The target is an antibiotic biosynthesis monooxygenase family protein from Bacteroidota, or possibly one domain of it.

Target sequence: MFCVVYEFHVIPGKEDLFCQAWREMTELIYEFEGSLGSRLHQQSDTHFVAYAQWPSKERWENSGDRLPVIAEKISQDMKDSTLEIKTVYQLESTDDLLASAPFQS

Starting minibinder: QSAAERSARLAEAFLERFRRARREARREGTEEEVNRLYRRFLEEHLAPLFTERLRARARRALLPFPF

The structures and binding effects described here, however plausible, are all computed predictions and have not been measured.

Against the starting design, which is the first baseline, Pro66 to Ala is predicted to leave binding about the same. The starting design cannot be placed on the target with confidence, whereas the mutant rests Ala66, in the binder's terminal loop, against the target's strand residues Tyr6 and Phe8. That contact brings no clear advantage, and the baseline stays.

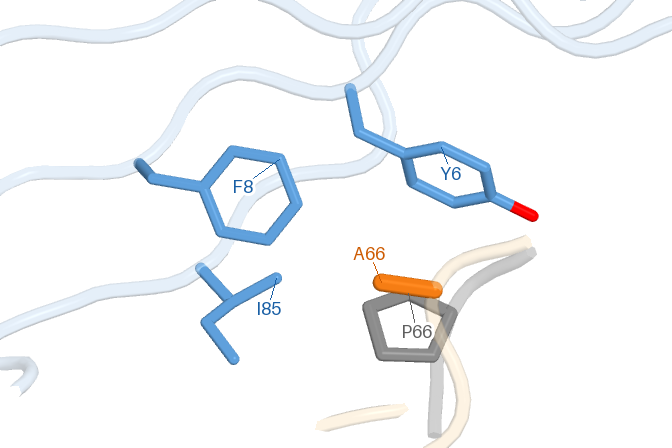
Pro66 to Ala beside target Tyr6, Phe8 and Ile85, with the old side chain in gray, the new one in orange and target residues in blue. Dashes in these pictures mark polar contacts in a single prediction; the text follows the consensus of the predictions, so the two can differ.

Introduced into the baseline, Ala56 to Lys produces no net change in predicted binding. The substitution adds a long, positive side chain to the binder's third helix, but neither version has a reliable pose from which to read contacts. It is not kept.

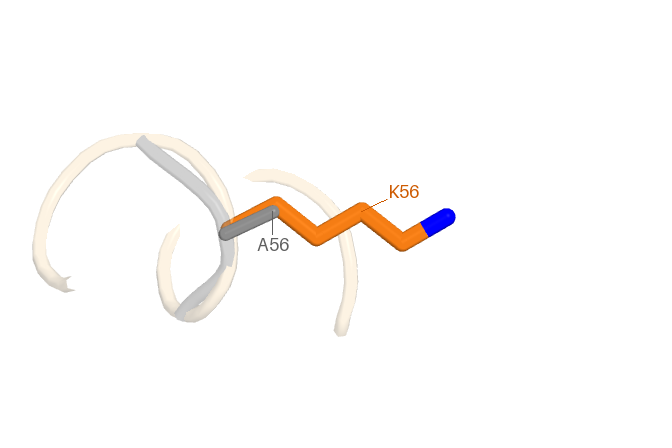
Ala56 to Lys, with the old binder overlaid on the new pose and no target residue near enough to draw.

For the Arg26 to Gln mutant, predicted affinity is down. Glutamine can still form hydrogen bonds from this position in the binder's first helix, but it is shorter and uncharged. With both poses uncertain, the loss cannot be traced to a contact. Arg26 stays.

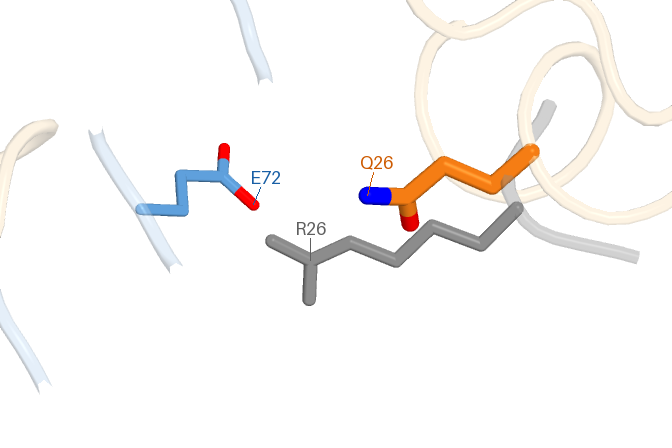
Arg26 to Gln near target Glu72, with the old binder overlaid on the new pose.

Against the baseline, Arg19 to Asn is predicted to make a poorer binder. This also trades a positive charge on the first helix for a shorter amide. Again neither model settles on a dependable binding mode, so the cause is open and the arginine is retained.

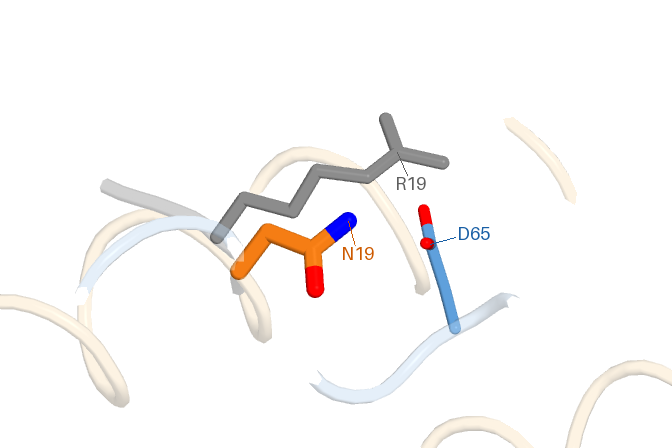
Arg19 to Asn near target Asp65.

Introduced into the baseline, Arg53 to Glu produces a gain in predicted binding. The mutant adopts a confident pose, although Glu53, on the third helix, makes no consistent contact with the target. The benefit may be indirect, perhaps from easing charge repulsion within an arginine-rich helix. This becomes the baseline.

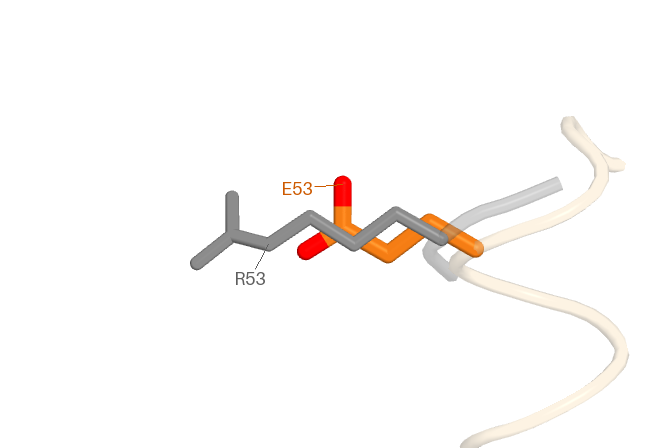
Arg53 to Glu, with no target residue near enough to draw.

With Arg26 to Tyr, predicted affinity is sharply down. In the baseline, Arg26 lies against target Trp60 and Glu61, hydrogen bonds to their backbone and to both the backbone and side chain of Ser63, and bonds through its own backbone to Gln90. The mutant has no reliable pose. Arginine's long reach and multiple hydrogen-bond donors probably suit this site in a way that neither tyrosine nor glutamine can copy. The baseline stands.

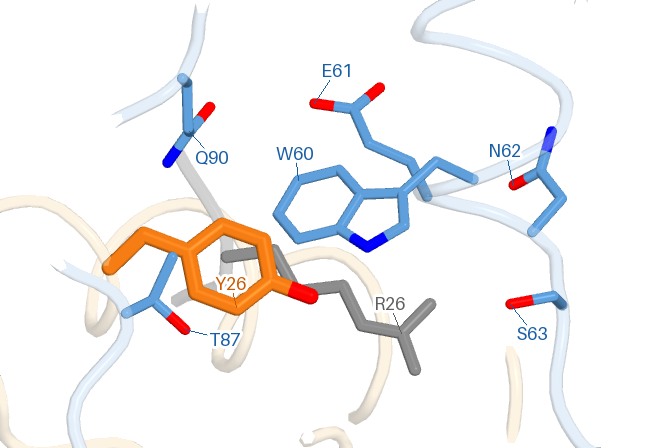
Arg26 to Tyr among target Trp60, Glu61, Asn62, Ser63, Thr87 and Gln90.

Together, Ala4 to Glu and Pro66 to Ala are predicted to leave binding essentially unchanged. Position 4, on the first helix, stays clear of the target either way. Pro66 only grazes target Tyr6 and Ile29, while Ala66 packs against Tyr6 and Phe8. Binder Phe65 shifts from target Met78 toward Ser63 and Gly64, and binder Phe67 meets Trp22, but Arg26 loses its bond to the Ser63 side chain. These changes may offset one another, and neither substitution is kept.

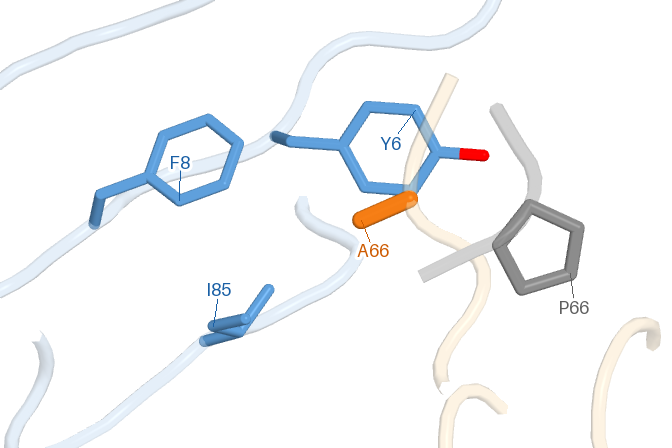
Pro66 to Ala beside target Tyr6, Phe8 and Ile85, with the old binder overlaid on the new pose.

Introduced together, Arg26 to Ile and Phe67 to Val produce a large loss in predicted binding. Isoleucine has no side-chain donors for Arg26's hydrogen bonds, and valine is much smaller than the terminal phenylalanine that leans on target Ile29. The pose becomes uncertain. The earlier Arg26 mutants suggest that losing the arginine could be enough, so the effect of Val67 is unknown. Both are discarded.

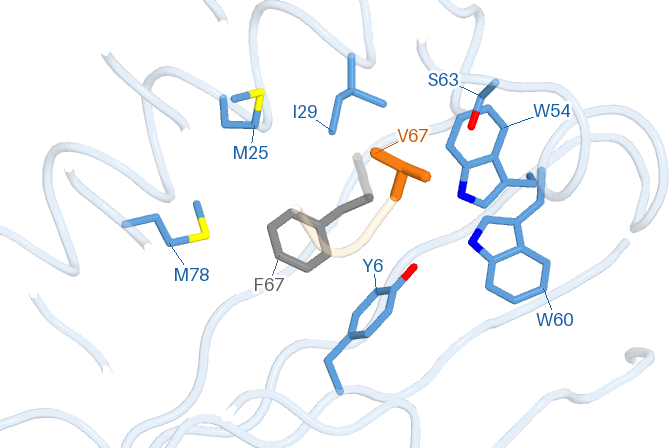
Phe67 to Val among target Tyr6, Met25, Ile29, Trp54, Trp60, Ser63 and Met78.

For the Pro64 to Val mutant, predicted affinity is about flat. This proline in the binder's loop only brushes target Ser75, and valine just as lightly brushes Ser75 and Lys79. The short, branched side chain seems to find no substantial surface to cover, and the baseline is unchanged.

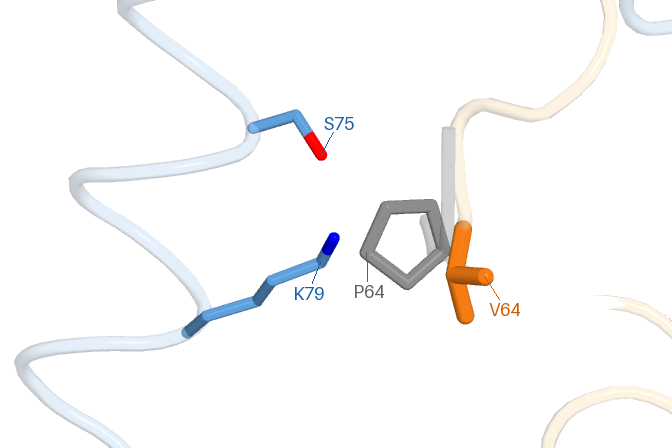
Pro64 to Val near target Ser75 and Lys79.

Against the baseline, Ala61 to Asn is predicted to make a weaker binder. Ala61, on the third helix, sits at the edge of contact with target loop residues Gly64 and Asp65, and with asparagine the binder can no longer be placed confidently. There may be too little room for a larger side chain. The alanine stays.

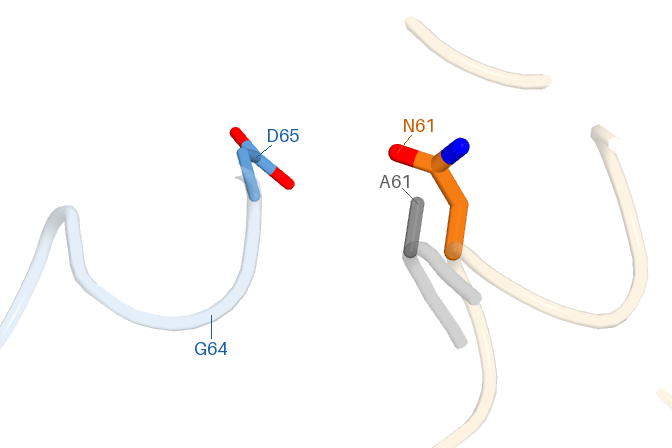
Ala61 to Asn near target Gly64 and Asp65.

Introduced together, Arg20 to Pro and Pro66 to Ala produce a gain in predicted binding. Ala66 again packs against target Tyr6 and Phe8, and binder Phe65 leaves Met78 for Trp54, Ser63 and Gly64. Binder Arg22 and Arg26 each give up a hydrogen bond to target Ser63.

Neither residue at position 20 holds a contact with the target, and proline usually strains a helix, so the contacts do not fully explain the result. Ala66 brought no clear gain in earlier mutants, which hints at a role for Pro20, but Pro20 is not tested alone. The pair enters the baseline.

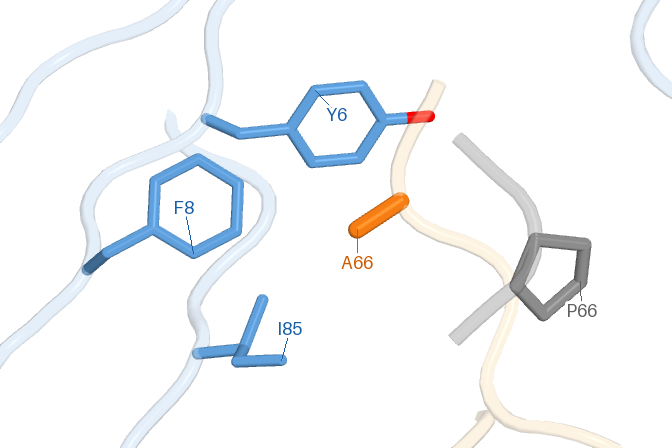
Pro66 to Ala near target Tyr6, Phe8 and Ile85, with the old binder superimposed on the new pose.

With Arg19 to Thr and Arg27 to Glu, predicted affinity is far down. In the baseline, Arg19 forms a salt bridge with target Asp65 and Arg27 forms one with Glu61, each also packing against its partner. The mutant removes one positive charge, reverses the other, and has no dependable pose. Lost charge complementarity is the likely cause, though the blame cannot be divided. Both arginines stay.

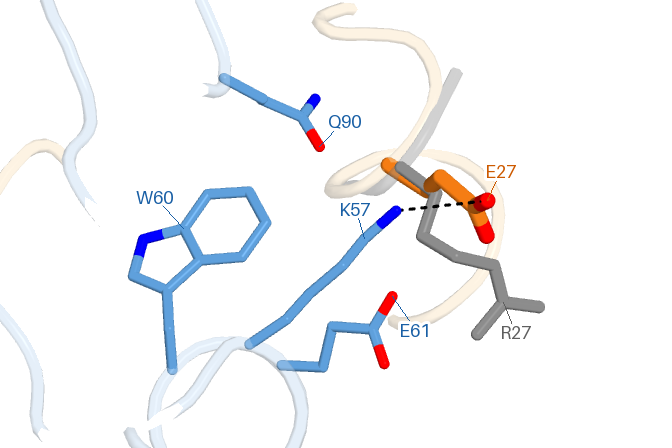
Arg27 to Glu near target Lys57, Trp60, Glu61 and Gln90.

Against the baseline, Pro64 to Leu is predicted to make a better binder. Where proline barely reaches target Ser75, leucine packs against the strand residue Ile85. Binder Phe65 also gains contact with Trp60, while Arg26 loses its backbone bond to Gln90. Since valine made no clear difference here earlier, leucine's extra reach toward a hydrophobic partner probably matters more than simply removing proline. Leu64 is carried forward.

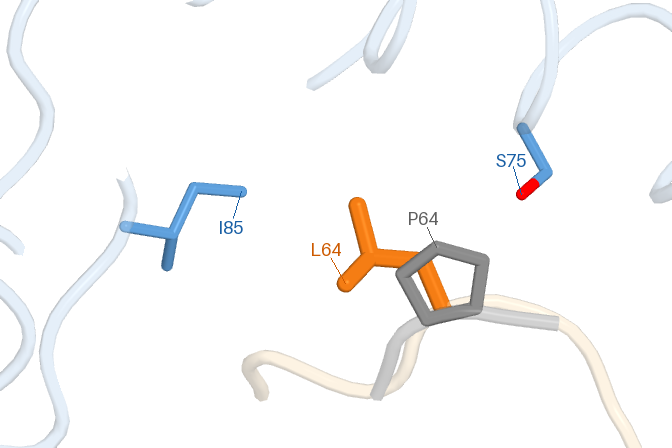
Pro64 to Leu near target Ser75 and Ile85.

Introduced into the baseline, Phe65 to Pro produces a large drop in predicted binding. The phenylalanine ring nestles among target Ile29, Trp54, Trp60, Ser63 and Gly64, whereas proline reaches only Ile29. Its binder neighbors suffer too: Leu64 leaves Ile85, and Phe67 loses its backbone hydrogen bond to Trp60. Arg26 regains bonds to Ser63 and Gln90, but these apparently cannot make up for an underfilled pocket and a disturbed loop. Phe65 stays.

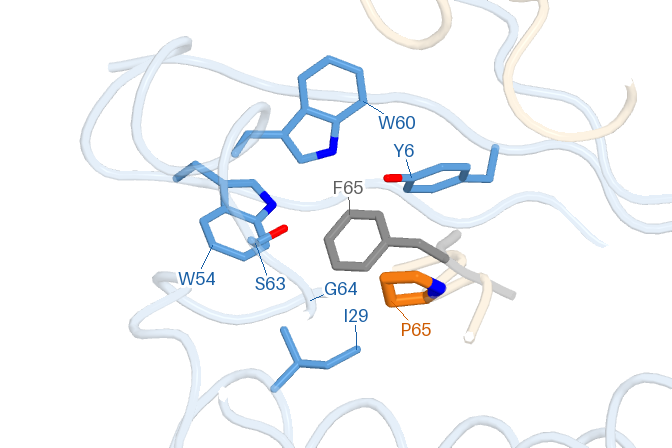
Phe65 to Pro among target Tyr6, Ile29, Trp54, Trp60, Ser63 and Gly64.

For the Arg19 to Glu mutant, predicted affinity is steeply down. The salt bridge to target Asp65 is lost, and so is the confident pose. Glutamate would put a negative charge opposite another, and neutral asparagine also did poorly here, so the position appears to need a positive side chain. The baseline holds.

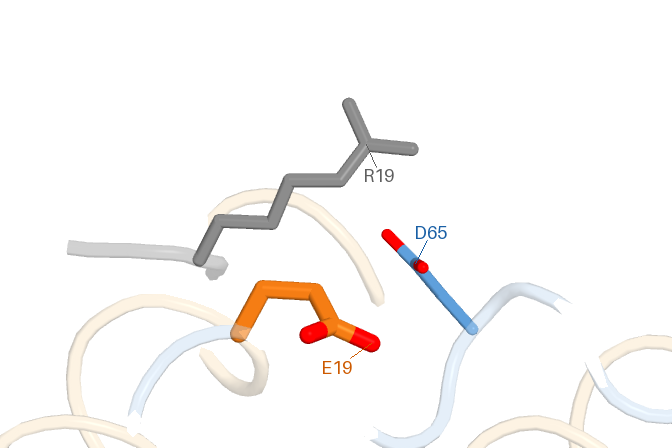
Arg19 to Glu near target Asp65.

Against the baseline, Ala61 to Leu is predicted to make a much poorer binder. Leucine presses on target Asp65, which alanine hardly touches. Meanwhile binder Arg60 loses its salt bridge to Glu72 and its hydrogen bond to the Leu67 backbone, and Arg27 comes away from Lys57. New contacts from Arg26 to Gln90 and Phe67 to Trp22 do not compensate. As with asparagine, added bulk seems to be the problem, perhaps wedging the third helix out of place. Ala61 stays.

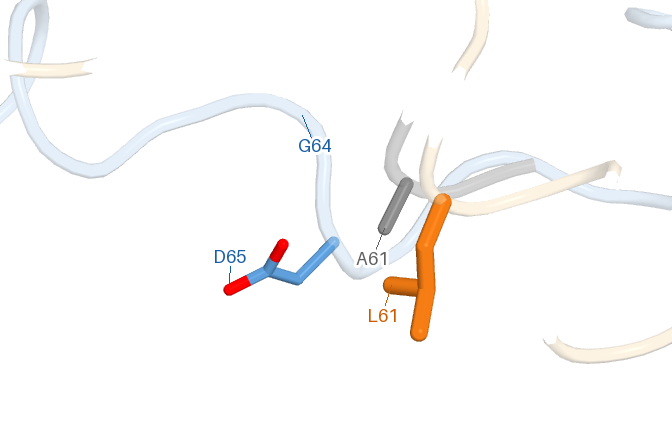
Ala61 to Leu near target Gly64 and Asp65.

Introduced together, Arg22 to Lys and Arg60 to Lys produce a large loss in predicted binding. Lys22 exchanges arginine's salt bridge with target Asp65 for a hydrogen bond to the Ser63 backbone. Lys60 keeps the backbone bond to target Leu67 and packs there, but loses Val69 and the Glu72 salt bridge. Binder Arg23 and Arg26 also shed hydrogen bonds along target Glu61, Asn62 and Ser63, despite some new bonds elsewhere.

Both substitutions preserve charge, so arginine's length and broad, flat tip probably matter at one or both positions. Neither is kept.

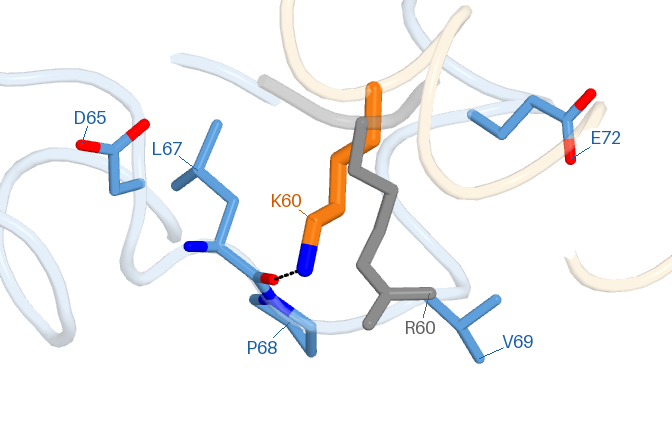
Arg60 to Lys near target Asp65, Leu67, Pro68, Val69 and Glu72.

With Ala56 to Ser, predicted affinity is up. Alanine only skims target Glu72, while serine hydrogen bonds to it, joining binder Arg60 on the same carboxylate. A hydroxyl seems to supply a polar partner with little added bulk. Lysine made no clear difference here, though on a baseline with an uncertain pose. Ser56 is kept.

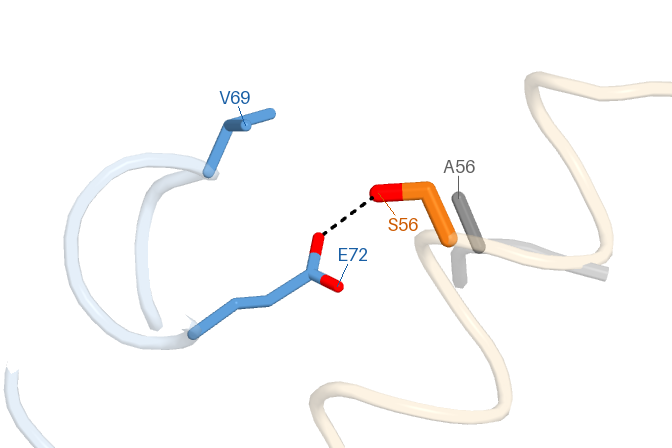
Ala56 to Ser near target Val69 and Glu72.

The best design carries Arg20 to Pro, Arg53 to Glu, Ala56 to Ser, Pro64 to Leu and Pro66 to Ala. It has a confidently modelled interface and is predicted to bind far better than the start.

Final sequence: QSAAERSARLAEAFLERFRPARREARREGTEEEVNRLYRRFLEEHLAPLFTEELRSRARRALLLFAF

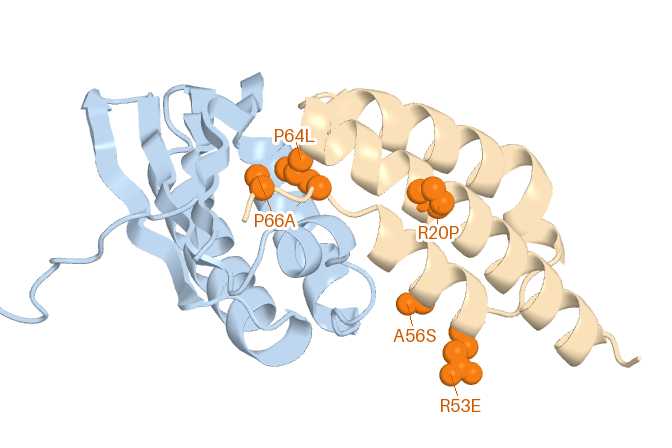
The final complex, with the target in pale blue, the binder in pale orange and side chains that differ from the start as orange spheres.

The predictions favor a binder that meets this target's acidic residues with arginines: Arg19 and Arg22 at Asp65, Arg27 at Glu61, and Arg60 at Glu72, where a small hydrogen-bond donor, Ser56, also helps. Binder Arg26 anchors the first helix to the backbone of target Trp60, Glu61 and Ser63, and Arg23 bonds to Asn62. The evidence is most direct for positions 19 and 26, since 22, 27 and 60 change only in pairs and 23 is untested.

They also favor a hydrophobic terminal loop on the binder. Leu64 reaches target Ile85, the Phe65 ring lies among Ile29, Trp54 and Trp60, and Ala66 fits against Tyr6 and Phe8. Binder Leu63 covers Ala71, Glu72 and Ser75, and Phe67 packs against Met25, Thr26, Ile29 and Met78, though neither is tested alone. Glu53 is favored without any steady contact.

On the binder, the predictions argue against removing or reversing the interface's positive charges, assuming lysine can stand in for arginine, enlarging Ala61, or replacing the Phe65 ring with proline.